# A small binder along the sheet of a flavin-dependent oxidoreductase

A tyrosine sits midway along a β-strand of the target, an LLM class flavin-dependent oxidoreductase from Rhizobiaceae, with hydrophobic helix residues close by. Every structure and every verdict on binding here came from prediction, not measurement.

Target sequence: HVAGGAWPGKAERNGRLREAVDVIRELFAGRTVTRDAPIAVSEARLYTLPETPPALIAAALTPETAEGAGEWADGLITVNQSPEKLAAIAQAFKRGGGDGKPLCLQVHVSYARSDEEARRNAFDQWRSNALSAFQSETLRTPGDIETATSGVRPEDLDAYVRISSDPGRHLAWIEEDIAAGFDEIYLHNVGRNQLEFIDVFGRTVLPRVRASRPATE

Starting binder sequence: MIKIYIDDLKIIIDDKGDVEIYDKDDNLISFISSKGETIFPILKKGQAVISINKDKDYALFSDGEFIEL

The predicted pose of the binder on its target:
């Protein structure tokens, strides 16, 4: 048996991440930081500090990464995937120590006045961007990049973009995200019709999302 | 200026406390301002995001324009 032989890069990368988090937190606490390896800094210090330290939100695309993040992160962000995968990620984060911490979801949507326009907008965005550029917008982890770059085609867009001209369909998707435990949801409209997207969602979707939530008094 | 290199990420922290995180292709993938705001995700020119949360819904544009919804 070669202990850790199959995973030396992943374990080493996780250790480096934890050290970077420690350095960042000490700097934002106003401390002078000196570290040797794996992160080398000498007498580093921030001389202008924000009123409160920023929250460090971990990106995770797999339950394994999410569970590890529960130990150190102030919250988690992930991207839309199958409902089963999202539930597994949320549960893993809580198992790892993230219960009660913000759970955030990034979603790509395409809204337009017709389904045809919404689909065309989504397709045009993919043609104008390399597949790797689309994936880089979703925050990355070491193990997920190889998986995310394989085999994605324009006809597979529905797996990655919520395409609909119906605000009610978008509402239903958002309600599912909330039911899965996501506290914050970021909607990125892929089309150039950003003012239309914001106007329609602000008038017809967001009020219904808020009305469907328990009151927080 | 503090530079941290970890795996495929480059993290730059300037003297004002701004944090920039870059991927292996030098794309800026995260920014934390010296005022403590975390901006997720990075918006390309002309893009906007709607944030839905427990306190206040808002829209944020790539040029920093902010609209409460």
């Amino acid at each position: 048996h070669v202990a850790g032989g199959a995973w030396p890069g992943k374990a080493e990368r996780n250790g480096r991440l934890r050290e970077a988090v420690d350095v960042i937190r000490e700097l934002f606490a106003g401390r002078t930081v000196t570290r040797d390896a794996p992160i080398a800094v000498s007498e580093a210090r921030l001389y202008t500090l924000p009123e409160t330290p920023p929250a460090l939100i971990a990106a995770a695309l797999t339950p394994e990464t999410a569970e590890g993040a529960g130990e150190w992160a102030d919250g988690l962000i992930t991207v839309n995937q199958s409902p089963e995968k999202l539930a597994a990620i949320a549960q893993a984060f809580k198992r790892g120590g993230g219960d009660g911490k913000p759970l955030c979801l990034q979603v790509h949507v395409s809204y337009a006045r017709s389904d045809e326009e919404a689909r065309r907008n989504a397709f045009d965005q993919w043609r104008s961007n390399a597949l790797s550029a689309f994936q880089s917008e979703t925050l990355r982890t070491p193990g997920d990049i190889e998986t995310a770059t394989s085999g994605v085609r324009p006809e597979d867009l529905d797996a990655y973009v919520r395409i609909s001209s119906d605000p009610g369909r978008h509402l239903a998707w958002i309600e599912e995200d909330i039911a899965a435990g996501f506290d914050e949801i970021y909607l990125h409209n892929v089309g150039r019709n950003q003012l239309e997207f914001i106007d329609v969602f602000g008038r017809t979707v967001l009020p219904r999302v808020r009305a469907s939530r328990p009151a927080t008094e | 200026m503090i530079k941290i290199y970890i795996d495929d990420l480059k993290i730059i922290i300037d003297d004002k406390g701004d944090v920039e995180i870059y991927d292996k292709d030098d794309n800026l993938i995260s920014f934390i301002s010296s005022k403590g705001e975390t901006i997720f995700p990075i918006l390309k020119k002309g893009q906007a995001v709607i944030s839905i949360n427990k306190d206040k819904d808002y829209a944020l544009f790539s040029d920093g324009e902010f609209i409460e919804l």

That tyrosine is the target's Tyr186. In the starting model, the binder's sixth strand paired with the strand carrying it, binder Ile50 and Ile52 forming backbone hydrogen bonds with target Leu187 and Ile185. Each step made substitutions in the current lead, initially this starting binder, and was compared with it.

## The paired strand and its loops

The first step, I42N with N53K, ranked higher and became the current lead. Binder position 42 had no steady contact before or after. Lys53, just beyond the paired strand, kept the asparagine's packing on target Glu184 and added a salt bridge to it, plus hydrogen bonds to Tyr186 and, through its own backbone, Arg210. Charge pairing is the likelier explanation, though it was not isolated.

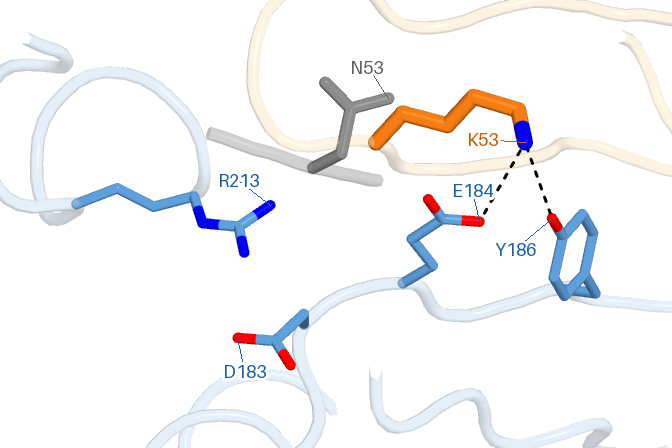
N53K beside target Glu184, Tyr186 and Arg213, with the old side chain gray, the new one orange and target residues blue. Each close-up shows one of several predicted models, with close polar atoms joined by dashes; some don't hold up in repeat predictions, and the text doesn't count them.

Q47E with S51A also ranked higher and was carried forward. Binder loop position 47 only grazed the target either way, while Ala51 lay against target Tyr186 as the serine had. A methyl group may suit that ring better than a hydroxyl, but binder Asp55 also gained a hydrogen bond to target Thr216.

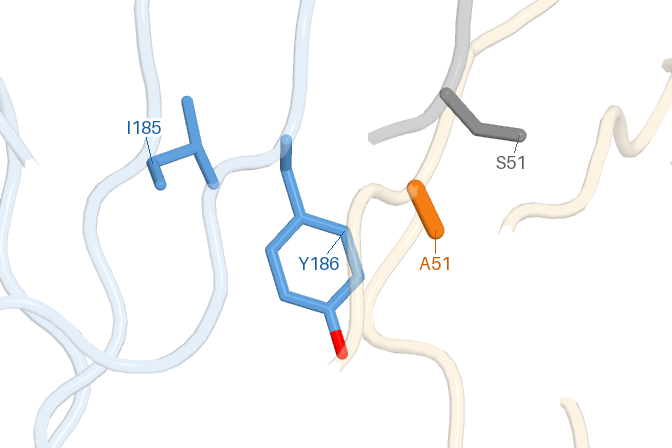
S51A with target Ile185 and Tyr186.

E47S with D55A ranked about level, leaving the current lead in place. Binder Ser47 remained peripheral, and Ala55 gave up the contact with target Thr216, which suggests that the new hydrogen bond had mattered little.

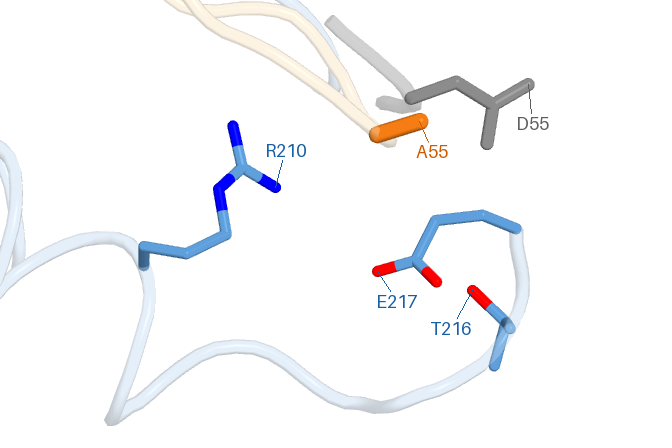
D55A with target Arg210, Thr216 and Glu217.

Combining I2R, F40W and K56T likewise left the ranking much the same and was not kept. On the binder's fifth strand, Trp40 retained the phenylalanine's packing on target Ile77 and Tyr186 but lost Ile57. Binder position 2 stayed marginal, and Thr56 lacked the lysine's backbone hydrogen bond to target Arg210.

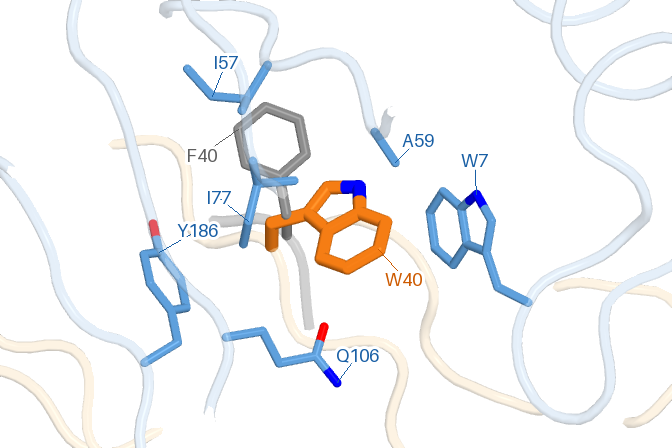
F40W among target Ile57, Ile77, Gln106 and Tyr186.

## The helix face and the strand side chains

A48V, K53R and D57S together ranked lower. Binder Val48 reached beyond target Gln194 to Phe197 and Ile198, and Arg53 preserved the salt bridge to Glu184. However, Ser57 lost the aspartate's salt bridge to target Arg210, and binder Ile50 slipped off Ile198. Either loss could have outweighed the added packing.

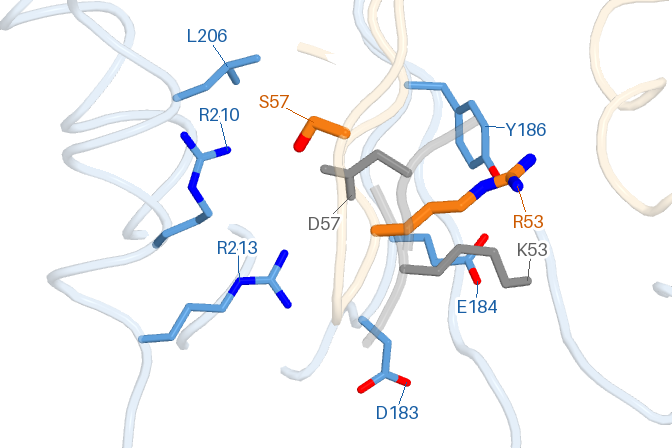
K53R and D57S with target Glu184, Tyr186, Leu206 and Arg210.

The step with K35R, A48S and I52V ranked lower too. Binder position 35 still only brushed target Pro50, and Ser48 gained a hydrogen bond to Gln194. Val52 kept the strand pairing but, one carbon shorter, no longer reached target Ile174 or Leu206. An underfilled hydrophobic pocket seems the best explanation.

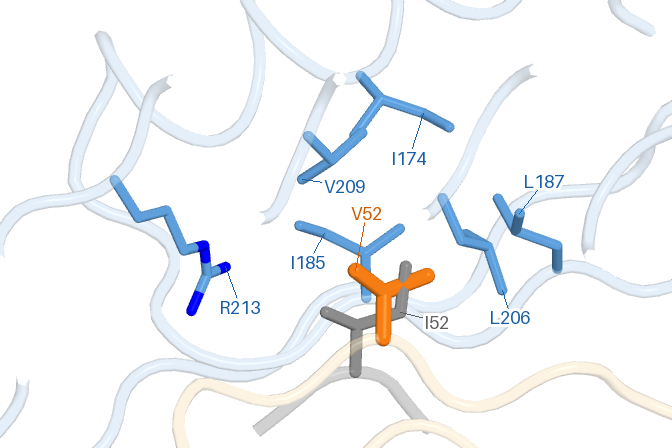
I52V among target Ile174, Ile185, Leu187 and Leu206.

With V49Y and A51L, the design ranked far lower, and the prediction could not place it reliably. Both binder positions had pressed compact side chains against target Tyr186. Enlarging them together may have left the strands no room to pair.

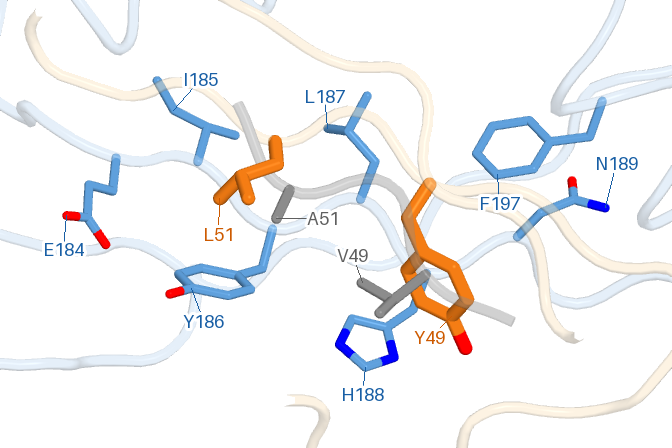
V49Y and A51L laid onto the earlier pose, beside target Tyr186, Leu187 and His188.

A48V with K53V ranked far lower, and the binder shifted on the target. Its Val48 again touched target Ile198, while Val53 lost the salt bridge to Glu184 and the backbone hydrogen bonds to Arg210 and Arg213. Removing the charge probably hurt, although Val48 had now appeared in two lower-ranked designs.

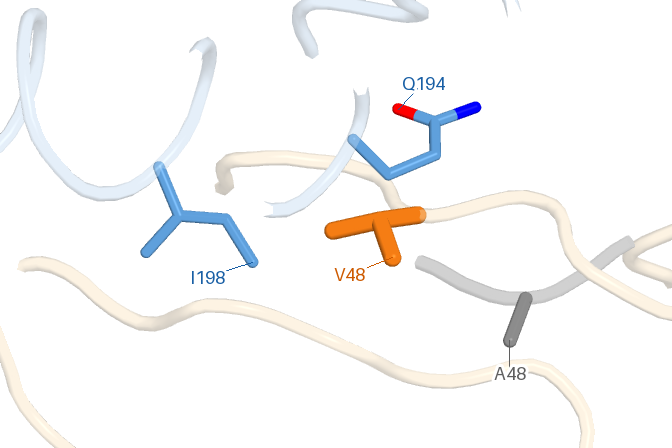
A48V with target Gln194 and Ile198, the old binder laid onto the new pose.

## The hydrophobic patches on either side of the sheet

F40M, I50V and L69I ranked far lower as a set. Binder Met40 lost target Tyr186, Val50 lost Ile198 and Phe201, and the terminal Ile69 traded Ile198 for Gly202. The strand pairing at position 50 survived, so thinner hydrophobic packing was the probable cost.

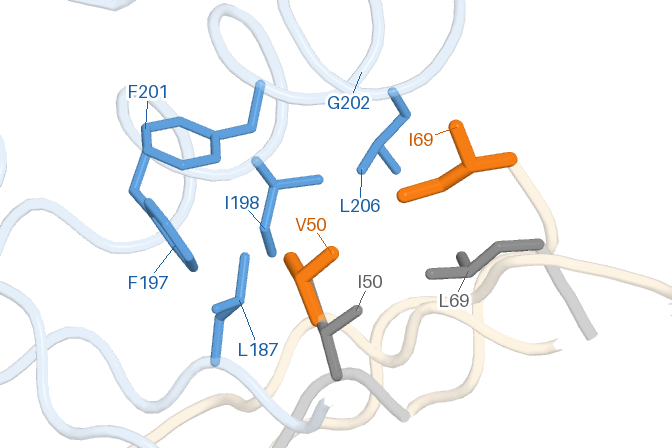
I50V and L69I with target Leu187, Ile198, Phe201 and Leu206.

F40L, P41A and A48S ranked higher, and all were carried into the current lead. Binder Leu40 kept target Ile57, Ile77 and Tyr186 and added Cys104. Ala41 preserved the proline's backbone hydrogen bond to target His188, while Ser48 offered its hydroxyl to the Gln194 amide. That serine had also appeared in a lower-ranked design, and no single substitution can take the credit.

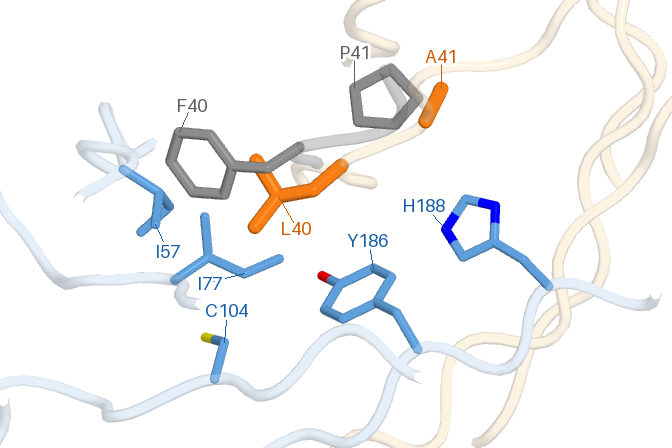
F40L and P41A with target Ile57, Ile77, Cys104, Tyr186 and His188.

After K44E and L69K, the design ranked far lower and had no dependable binding pose. Binder Lys44 had only skimmed target Asn129, whereas Leu69 had rested on Leu206. Placing a charge against that hydrophobic surface may have been costly, as might the charge reversal at 44.

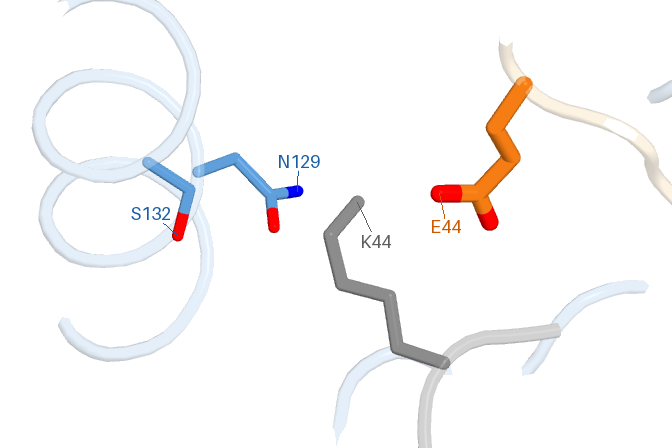
K44E laid onto the earlier pose, near target Asn129 and Ser132.

I32Q with L40F ranked about the same and was not adopted. Binder Gln32 exchanged packing on target Phe28 for a hydrogen bond to the Pro53 backbone. Phe40 lost target Ile57 and Cys104 but gained Ala59 and a backbone hydrogen bond to Tyr186. Unless the two effects cancelled, leucine held little advantage over phenylalanine.

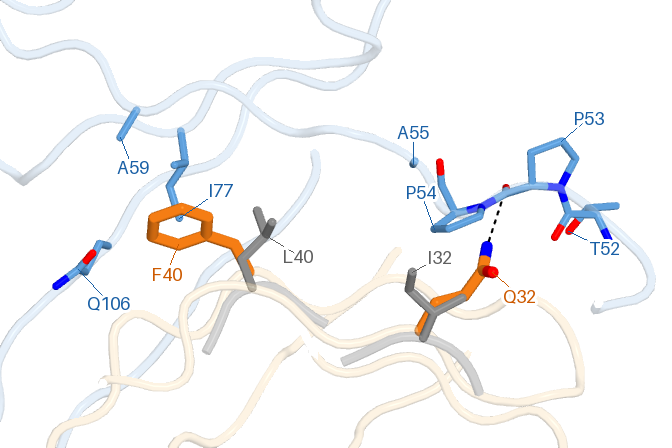
L40F and I32Q with target Pro53, Pro54, Ala59 and Ile77.

## Along the central strand

S48Y with K56Q ranked far lower, and no trustworthy pose emerged. Binder Lys56 had hardly met target Arg210, but Ser48 had sat directly against Gln194. A tyrosine ring there plausibly crowded the helix.

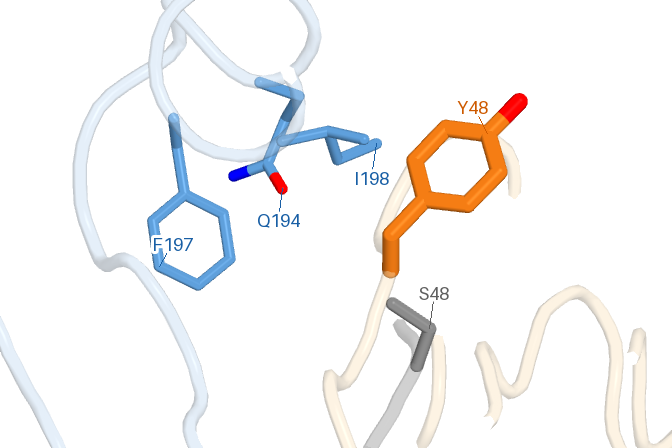
S48Y with target Gln194, Phe197 and Ile198.

The pair I50L and D57Y ranked lower. Binder Leu50 lost target Ile198 and Leu206. Tyr57 packed on target Leu206, Val209 and Arg210 but forfeited the salt bridge, and the binder's neighbouring loop lost backbone hydrogen bonds to Arg210 and Arg213. As with Ser57, losing the acid may have mattered.

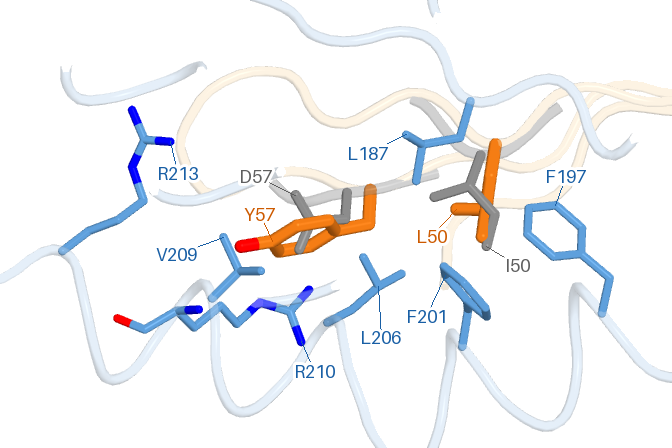
I50L and D57Y with target Leu187, Phe201, Leu206 and Arg210.

S48Y with I52L ranked far lower. Binder Leu52 kept all the isoleucine's partners, and Tyr48 reached target Ile198 while losing the hydrogen bond to Gln194. Binder Ala59 and Phe61 came away from target Ile198 and Leu195, respectively, which fits the idea that a bulky residue at 48 pushed them off the helix.

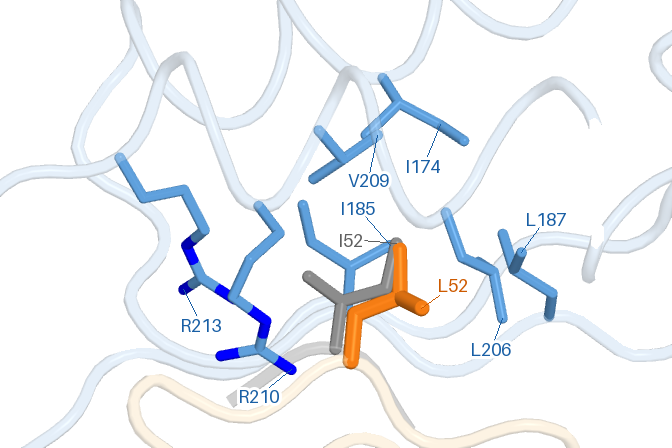
I52L among target Ile174, Ile185, Leu187 and Leu206.

T38F, V49H and I50L together ranked far lower. Binder His49 and Leu50 kept their predecessors' contacts, so leucine could reach the whole pocket here. Phe38 lost the threonine's hydrogen bonds to target Ala55 and Tyr186 and settled on Ile57, while binder Leu40 lost Ile57, Cys104 and Tyr186. The phenyl ring may have displaced its neighbour.

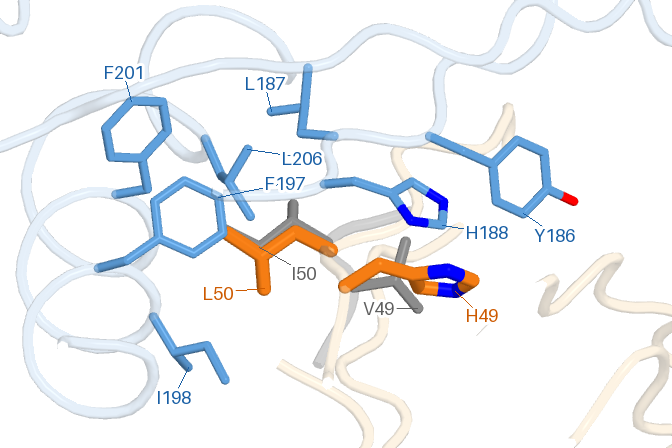
I50L and V49H with target Tyr186, Leu187, His188 and Phe201.

## What the site asks of a binder

The best design overall carried F40L, P41A, I42N, Q47E, A48S, S51A and N53K. It ranked far higher than the start, with a confidently predicted interface.

Final binder sequence: MIKIYIDDLKIIIDDKGDVEIYDKDDNLISFISSKGETILANLKKGESVIAIKKDKDYALFSDGEFIEL

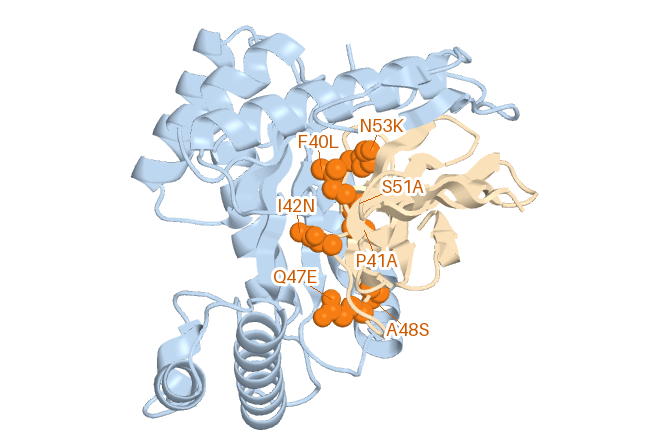
The final complex, target pale blue and binder pale orange, with side chains that differ from the start as orange spheres.

The predictions favor a binder strand paired with target Ile185 through Leu187. Isoleucines at binder 50 and 52 fill the hydrophobic surface formed by target Ile174, Leu187, Phe197, Ile198, Phe201 and Leu206, with binder Ala59, Phe61 and Leu69 alongside. Binder positions 49 and 51 appear to need compact side chains against target Tyr186, and 48 a small one, serine or alanine, against Gln194.

Across the sheet, binder position 40 accepts leucine or an aromatic against target Ile77, with Thr38 hydrogen bonding nearby. At the strand's end, the models favor a positive binder residue at 53 for target Glu184 and an acid at 57 for Arg210.

Because substitutions always came in groups, the cautions are inferences: avoid bulk at binder 38, 48, 49 and 51, shortening 50 or 52, removing either salt bridge, and a charge at 69.